The target is an AraC effector-binding domain-containing protein from an unclassified Methylibium, possibly just one domain of it.

Target sequence: MDDVTILQFPATRVAYLRHVGPYGSPAISQTWLRFSAWAAQRGLFQPDRRVLGAAQDRPPFTAPEQCRYDCCVEVDAAFQPEADVAVQVLPGGPYACVRYSGAGIAALHQAWSRLFREWLPASGRQATDGPALEWYDRPMEIDVKTGYLTCLLCVPLQAM

Starting minibinder sequence: MTKEERDNATPEQLSKMSVDELIELMPDVAEGAKDEEKMSARVGLINMMIIRTQQKEQAKKRRQ

Folding the sequences together gives this model.
Amino acid sequence: MDDVTILQFPATRVAYLRHVGPYGSPAISQTWLRFSAWAAQRGLFQPDRRVLGAAQDRPPFTAPEQCRYDCCVEVDAAFQPEADVAVQVLPGGPYACVRYSGAGIAALHQAWSRLFREWLPASGRQATDGPALEWYDRPMEIDVKTGYLTCLLCVPLQAM
Amino acid sequence: MTKEERDNATPEQLSKMSVDELIELMPDVAEGAKDEEKMSARVGLINMMIIRTQQKEQAKKRRQ
């Protein structure tokens, strides 16, 4: 697990669109498209603004049909909620992060599983109840030959 | 672009499209998908191209 890095993230005010249902559902990708179209029409994807996915729940303790996934873009204090898009502050603090590059749900789940089931138990650290984050690069990096996406997969850590 | 061309655009072709053009692809992409894994990956690719393209357009404007 040499590829895990602990990073300090700021608290981040985000506009978000929420999906409720099983993680890995194709419907989450549709929610992302709806959100990105809405946000792009408002010019929200600025080079200095974070884009994130936030998994609010842990499936063993939350039924799959009740799991919340938030498609997020960082916004300033003046942004006001509208329609289905709300505002929240994602917690700052230490996160255990691993870089993910790929496509498809199986590889993504495997990367999450390595963080939660292998790294975290061996680390002596504890996760918080805060959201697990998919933290995208600025600008977002896509391999034009493969279509592979890159992000950091981040588990929030309790203070030591 | 024809429906077939839109359904089969490569990542390189998508990277050259405008934000407005990418948004117009959304109904065709959702309609054309037959395999949930391939559909999810393709929808994800279009989504990420929208974000990336706007970020780059805005960065260019700031440098001018």
């Amino acid at each position: 697990m040499d590829d895990v890095t602990i990073l300090q993230f700021p608290a981040t005010r985000v506009a978000y669109l929420r999906h409720v249902g099983p993680y890995g559902s194709p419907a989450i990708s549709q929610t992302w498209l709806r959100f990105s179209a809405w946000a792009a029409q408002r010019g929200l994807f600025q080079p200095d603004r974070r884009v994130l996915g936030a998994a609010q729940d842990r499936p063993p303790f939350t039924a799959p049909e009740q799991c919340r996934y938030d498609c997020c873009v960082e916004v300033d204090a003046a942004f006001q909620p509208e329609a289905d898009v709300a505002v929240q502050v994602l917690p700052g603090g230490p996160y255990a992060c691993v870089r993910y590059s790929g496509a498809g749900i199986a590889a993504l789940h495997q990367a999450w599983s390595r963080l939660f089931r292998e790294w975290l138990p061996a680390s002596g650290r504890q996760a918080t109840d805060g959201p697990a984050l998919e933290w995208y690069d600025r600008p977002m990096e896509i391999d034009v030959k493969t279509g592979y996406l890159t992000c950091l997969l981040c588990v929030p850590l309790q203070a030591m | 672009m024809t429906k077939e061309e839109r359904d089969n655009a490569t990542p390189e072709q998508l990277s050259k499209m405008s934000v407005d053009e990418l948004i117009e692809l959304m109904p065709d992409v959702a309609e054309g998908a037959k395999d949930e894994e391939k559909m999810s990956a393709r929808v994800g690719l279009i989504n990420m191209m929208i974000i990336r393209t706007q970020q780059k357009e805005q960065a260019k404007k700031r440098r001018q």

All structures here are computed, and every effect on binding is inferred from those models rather than measured.

Problem: Taking the starting binder as the reference, if we swap glutamate 12 to proline, isoleucine 51 to proline and lysine 56 to tyrosine, do we lose affinity?

Solution: Yes, predicted affinity falls sharply, and no reliable complex emerges. In the reference, Glu12 in helix 2 makes a backbone hydrogen bond with target Val144. In helix 4, Ile51 nestles among target Trp32, Ser36, Phe45, Val51 and Met140, while Lys56 touches target Pro139. Proline lacks an amide hydrogen and may disrupt either helix.

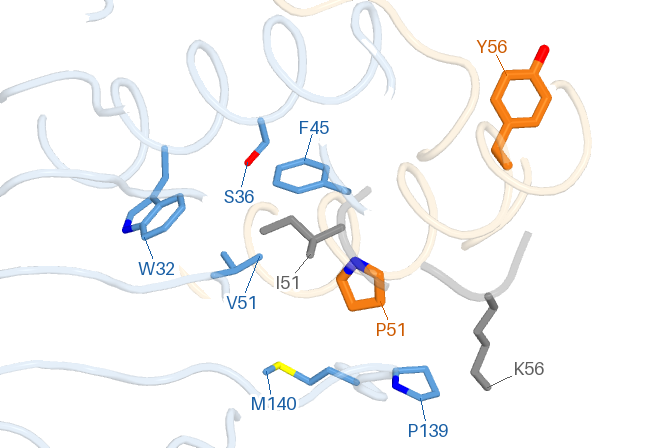
Isoleucine 51 to proline and lysine 56 to tyrosine near target Trp32, Phe45 and Pro139, with old side chains gray, new ones orange and target residues blue. These views use one predicted model apiece and draw its polar contacts as dashes; the text follows the consensus of the predictions, so the two can differ.

Problem: Would methionine 49 to alanine, glutamine 58 to lysine and alanine 59 to asparagine tighten or loosen the grip on the target?

Solution: Loosen it greatly, by prediction, leaving the binder's placement uncertain. Along helix 4, Met49 originally covers target Ile142, Gln58 hydrogen-bonds to target Gln46, and Ala59 meets target Pro47. Shrinking residue 49 plausibly sacrifices hydrophobic contact, though any swap could contribute.

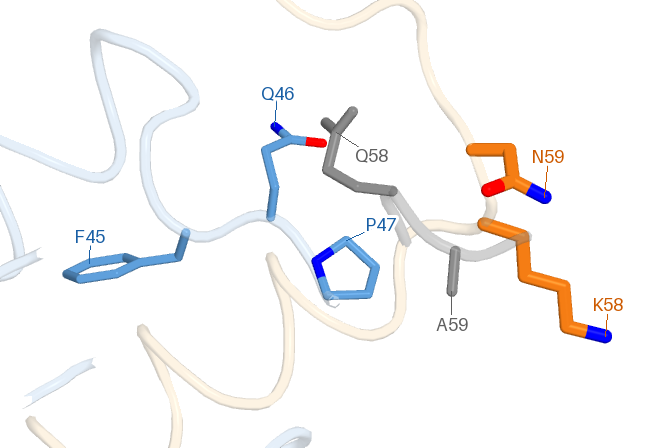
Glutamine 58 to lysine and alanine 59 to asparagine beside target Gln46 and Pro47.

Problem: Can a variant with proline 11 to aspartate, arginine 52 to alanine and lysine 56 to asparagine out-bind the reference?

Solution: No, it is predicted to fall far short, with no dependable binding mode. The original Pro11, Arg52 and Lys56 all lean on one target loop, at Val144 and Gly147, Ile142, and Pro139 respectively. Charged or shorter replacements may cover that largely nonpolar surface poorly.

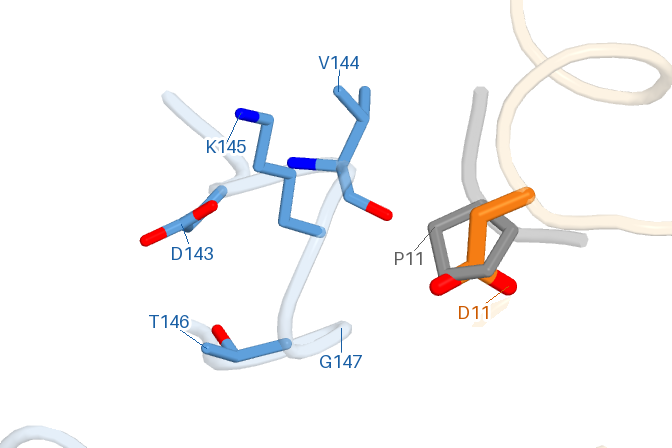
Proline 11 to aspartate beside target Asp143, Val144 and Gly147.

Problem: If we swap methionine 49 to threonine, glutamine 58 to isoleucine and arginine 62 to phenylalanine, does affinity drop?

Solution: Yes, computed affinity drops steeply, and the complex cannot be modelled convincingly. Threonine has less reach than methionine toward target Ile142. Near the binder's end, the nonpolar newcomers cannot reproduce the hydrogen bonds from Gln58 and Arg62 to target Gln46, or Arg62's salt bridge with target Asp48.

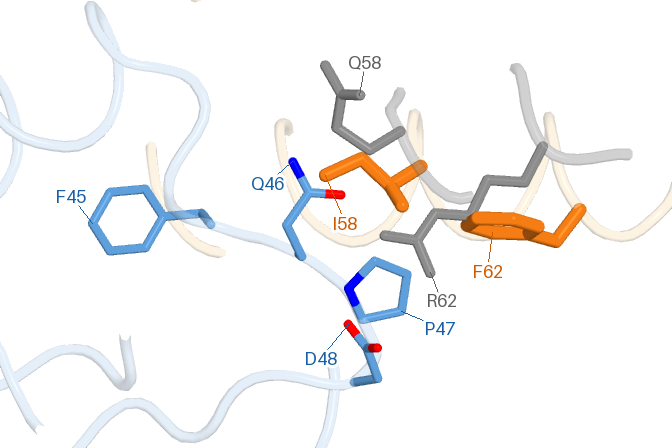
Glutamine 58 to isoleucine and arginine 62 to phenylalanine near target Gln46, Pro47 and Asp48.

Problem: Would proline 11 to aspartate, isoleucine 51 to histidine and glutamine 55 to arginine strengthen or weaken the hold?

Solution: Weaken it severely in the model, which finds no trustworthy arrangement. Aspartate puts a charge where Pro11 meets target Val144, and histidine brings polarity into Ile51's mostly hydrophobic pocket. Arginine may also disturb Gln55's hydrogen bond to the backbone of target Met140.

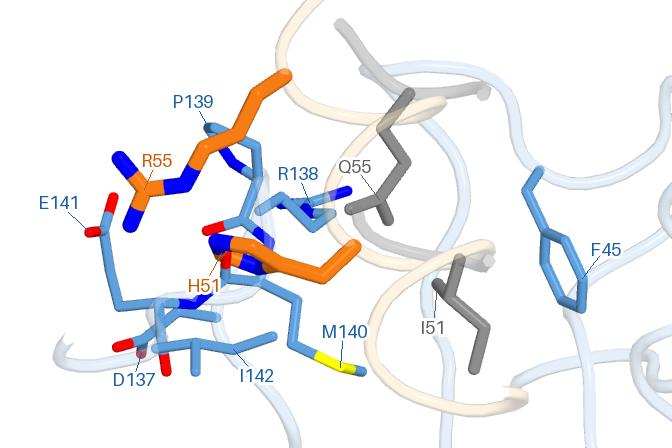
Isoleucine 51 to histidine and glutamine 55 to arginine, overlaid on the reference near target Phe45 and Met140.

Problem: Can methionine 26 to glycine, methionine 49 to phenylalanine and glutamine 54 to asparagine together beat the reference?

Solution: Yes, they can in the prediction, and this variant becomes the reference. Phe49 keeps target Ile142 and adds Val144, suggesting that a broad ring suits this hydrophobic loop. Asn54 still hydrogen-bonds to the backbone of target Phe45, but no longer to Ala40 or Leu44. In helix 3, Gly26 gives up target Ala37 and only grazes Leu33. No swap can take sole credit.

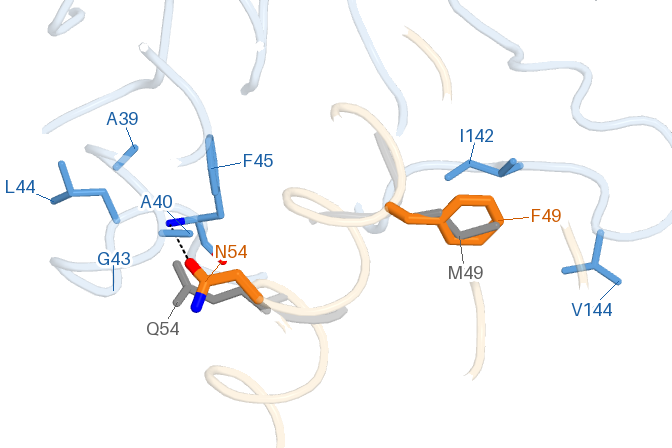
Glutamine 54 to asparagine and methionine 49 to phenylalanine with target Ala40, Phe45, Ile142 and Val144.

Problem: If we swap proline 27 to phenylalanine, do we lose affinity?

Solution: No, we gain predicted affinity, and the swap joins the reference. Pro27 in helix 3 hardly reaches target Leu33, whereas Phe27 lies against Leu33, Arg34 and Ala37. The ring probably buries more of this target helix, including surface that binder Met26 once covered.

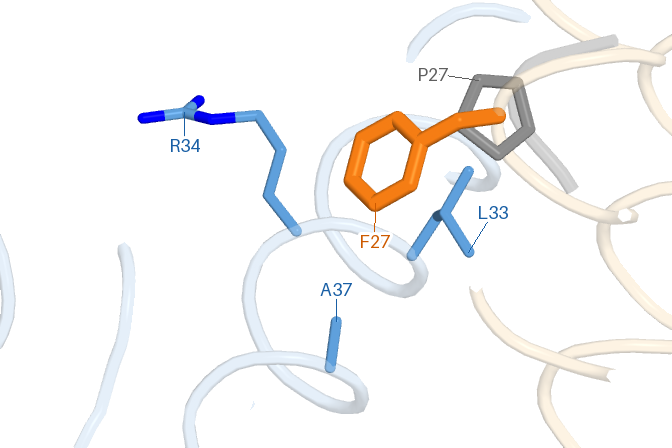
Proline 27 to phenylalanine against target Leu33, Arg34 and Ala37.

Problem: Would glycine 32 to tyrosine tighten or loosen the grip?

Solution: Neither, the prediction suggests, so the reference stands. Neither residue at this helix 3 position contacts the target consistently, so the added ring apparently has nothing to grip.

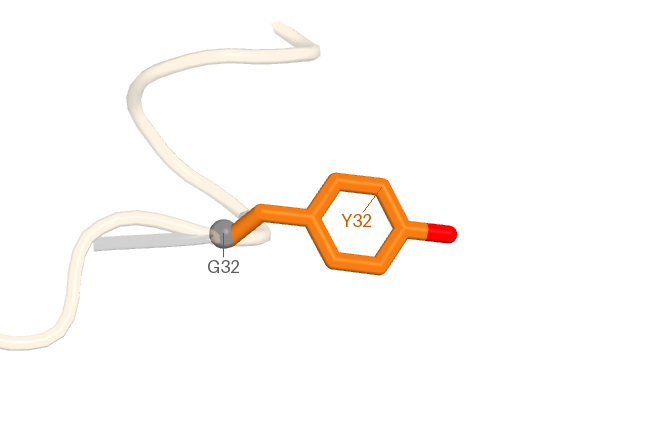
Glycine 32 to tyrosine, with no target residue close enough to draw.

Problem: Can a variant with phenylalanine 27 to tryptophan, glutamate 36 to aspartate and asparagine 47 to leucine outdo the reference?

Solution: No, its predicted binding is weaker. Trp27 keeps target Leu33 and Arg34 but loses Ala37, while Asp36 in helix 4 still touches target Pro26. Leu47 retains target Trp32 and Leu33 but drops Asn47's hydrogen bonds to the backbone of target Ser29 and Leu33. The larger residues may fit less well, but neither is tested alone.

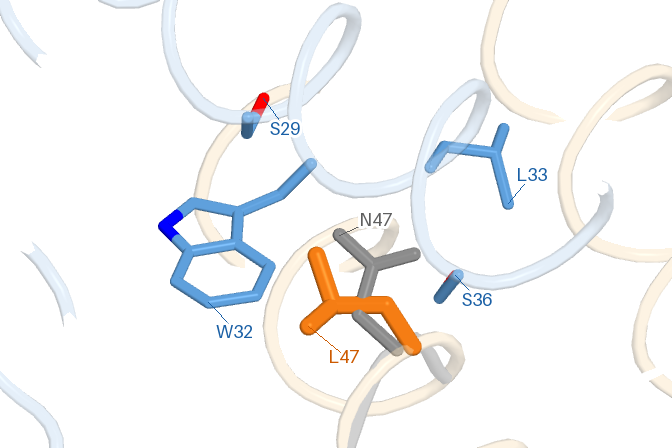
Asparagine 47 to leucine among target Ser29, Trp32 and Leu33.

Problem: If we swap alanine 30 to valine, glycine 32 to tyrosine and glutamine 55 to methionine, does affinity suffer?

Solution: No, modelled affinity holds about level, and the reference stays. Val30 in helix 3 rests on target Gln30, which alanine only brushes, and Tyr32 remains uninvolved. Met55 keeps target Phe45 but loses Pro139 and the hydrogen bond to Met140. Gains and losses may cancel.

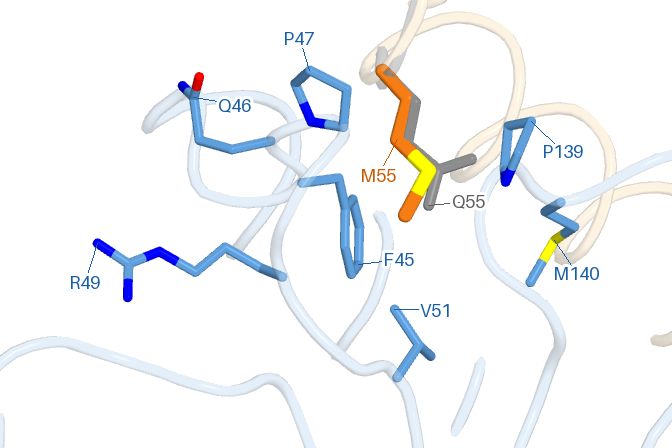
Glutamine 55 to methionine near target Phe45, Pro139 and Met140.

Problem: Would alanine 41 to arginine strengthen or weaken the hold?

Solution: Likely neither, as computed binding changes little. Although residue 41 belongs to the heavily engaged helix 4, neither side chain makes lasting contact with the target, and the swap is set aside.

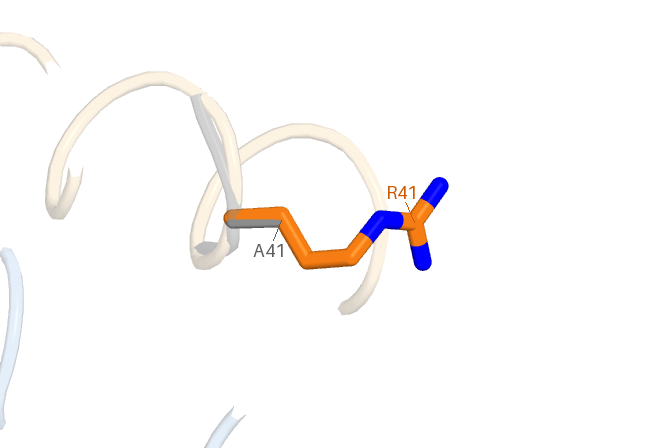
Alanine 41 to arginine, with no target residue within drawing range.

Problem: Can the arginine 62 to asparagine variant out-bind the reference?

Solution: No, it roughly ties in the prediction and is not kept. Asn62 preserves the hydrogen bond to target Gln46 while losing contact with Pro47 and the salt bridge to Asp48. That bridge seems dispensable, perhaps because water competes for charges at the interface edge.

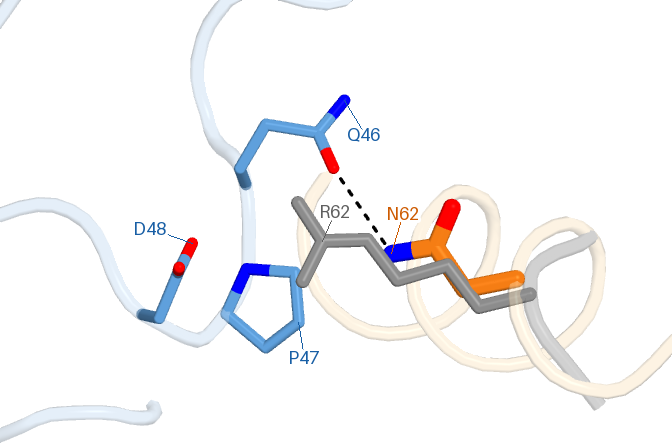
Arginine 62 to asparagine beside target Gln46, Pro47 and Asp48.

Problem: If we swap alanine 30 to glycine, do we lose affinity?

Solution: Yes, predicted affinity plunges, and no credible complex remains. Ala30 only skims target Gln30 and Leu33, so contacts hardly explain this. Glycine's flexibility may destabilize helix 3, which already carries Gly26 and Gly32.

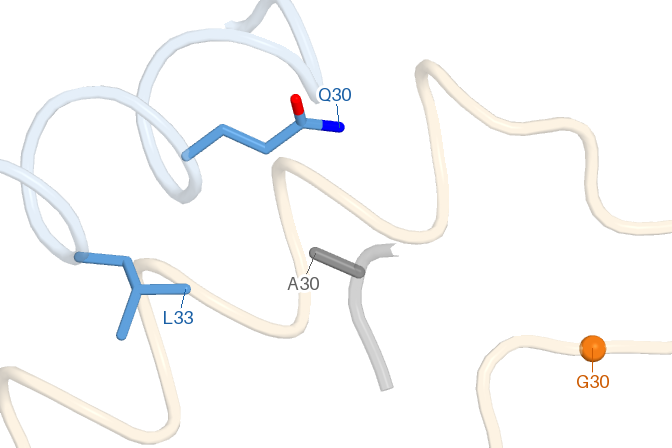
Alanine 30 to glycine, overlaid on the reference near target Gln30 and Leu33.

Problem: Would glutamate 12 to leucine, isoleucine 23 to leucine and isoleucine 51 to leucine tighten or loosen the grip?

Solution: Loosen it, according to the model. Leu12 preserves the contacts with target Val144, but Leu23 in helix 3 loses target Gln41 and Leu51 loses target Val51. Binder Asn47 also forfeits its hydrogen bonds. Leucine and isoleucine are equal in size, so their different branching may matter here.

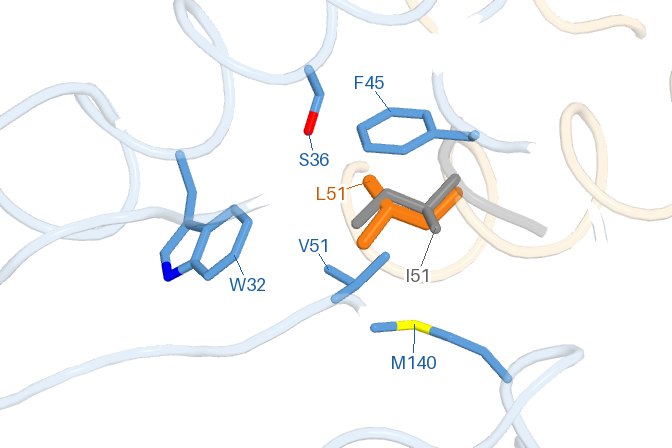
Isoleucine 51 to leucine among target Trp32, Phe45, Val51 and Met140.

Problem: Can isoleucine 23 to valine, glycine 26 to alanine and phenylalanine 49 to arginine together surpass the reference?

Solution: No, predicted binding is far weaker. Ala26 gains firmer contact with target Leu33, but Val23 loses target Gln41, and Arg49 abandons target Ile142 and Val144. Binder Glu12's backbone bond to that loop also disappears. A charge probably suits this hydrophobic patch poorly, though the swaps are not separated.

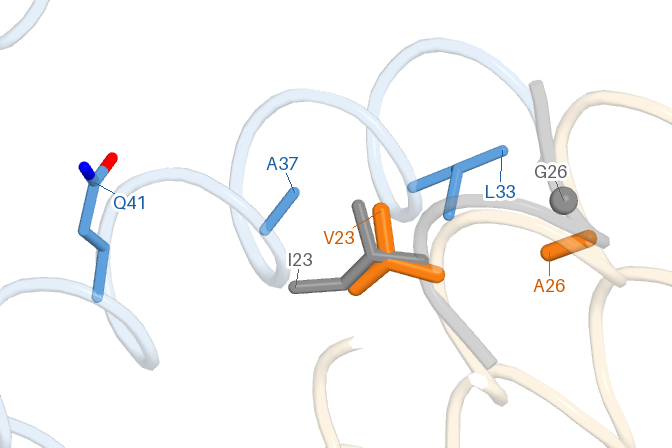
Isoleucine 23 to valine and glycine 26 to alanine near target Leu33, Ala37 and Gln41.

Problem: If we swap glutamate 12 to histidine, does affinity fall?

Solution: No, expected affinity is about the same, and the reference stands. His12 no longer leans on target Val144 but keeps the hydrogen bond to it. That bond joins two backbones, which may explain why the side chain can change.

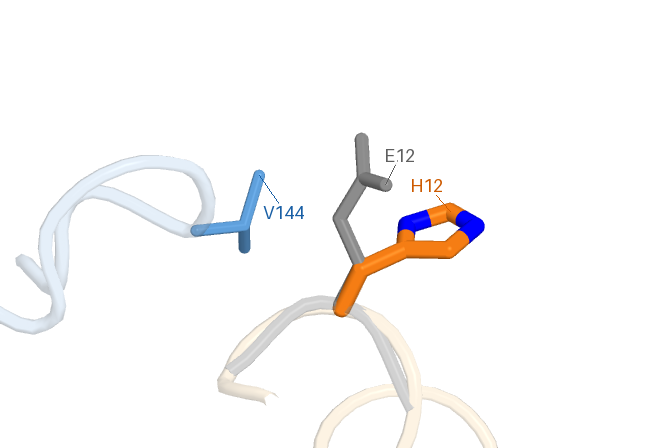
Glutamate 12 to histidine beside target Val144.

Problem: Would methionine 39 to serine, asparagine 47 to alanine and glutamine 55 to methionine strengthen or weaken the hold?

Solution: Neither appreciably, by prediction, so none is adopted. Ser39 in helix 4 loses target Gln30, and Ala47 sheds asparagine's hydrogen bonds, touching only target Trp32. Met55 trades hydrogen bonding for broader contact with target Phe45, Gln46, Pro47, Pro139 and Met140, which may compensate.

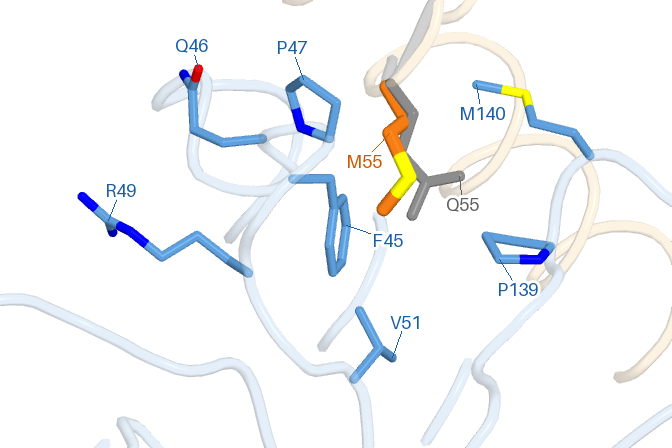
Glutamine 55 to methionine among target Phe45, Pro47, Pro139 and Met140.

Problem: Can a variant with isoleucine 23 to leucine, glutamine 55 to leucine and arginine 62 to valine out-bind the reference?

Solution: No, it trails far behind in the prediction. Leu23 again loses target Gln41, Leu55 lacks glutamine's hydrogen bonds, and Val62 disengages entirely. Binder Ile51 also loses target Val51 and Met140. Since Met55 is tolerated without those bonds, the accumulated losses offer a likelier explanation.

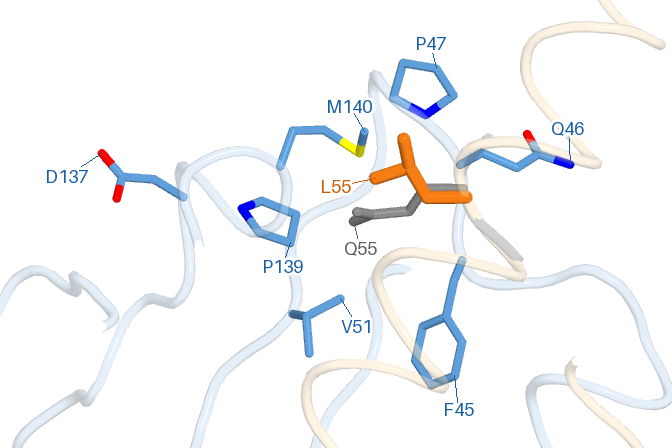
Glutamine 55 to leucine near target Phe45, Pro47 and Met140.

Problem: If we swap alanine 30 to valine, alanine 33 to valine and asparagine 47 to alanine, do we lose affinity?

Solution: No, predicted affinity rises, and this variant becomes the reference. Val30 settles on target Gln30, while Val33, in a binder loop, stays off the interface. Ala47 retains target Trp32 and Leu33 without asparagine's hydrogen bonds. Binder Ser40 gains hydrogen bonds to target Ser29, and binder Met48 reaches target Trp32. A smaller residue 47 may let helix 4 seat better, but Val30 and Ala47 each also appear in tied variants, so credit stays with the combination.

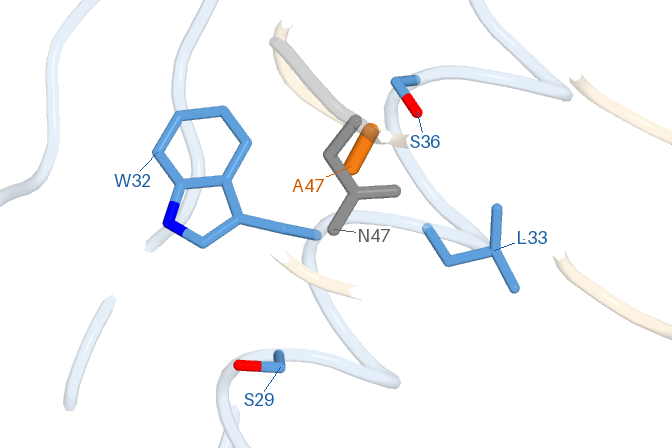
Asparagine 47 to alanine beside target Ser29, Trp32 and Leu33.

This last variant is the best overall, with a confidently modelled interface and far better predicted binding than the start. It carries the new residues Gly26, Phe27, Val30, Val33, Ala47, Phe49 and Asn54.

Final sequence: MTKEERDNATPEQLSKMSVDELIELGFDVVEGVKDEEKMSARVGLIAMFIIRTNQKEQAKKRRQ

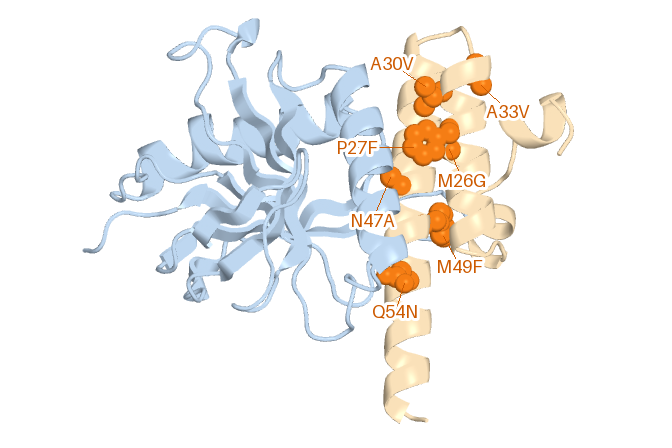
The final complex, with the target pale blue, the binder pale orange and changed side chains as orange spheres.

For this target, the predictions favor a hydrophobic core along binder helix 4: Ile51 in the pocket around target Trp32 and Phe45, Met48 beside it, a small residue at 47, and phenylalanine at 49 against target Ile142. Helix 3 is best served by Ile23, Phe27 and Val30 facing the target helix from Gln30 to Gln41. Around that core, the favored design hydrogen-bonds through binder Ser40, Asn54, Gln55, Gln58 and Arg62, though methionine at 55 and asparagine at 62 are tolerated. Binder Pro11 and the backbone of residue 12 hold target Val144.

The predictions argue most directly against glycine at binder position 30. From combined swaps, they also caution against replacing Pro11, Ile23 or Ile51, or putting a small or charged residue at 49. Extra bulk at 32 or 41 brings no predicted benefit.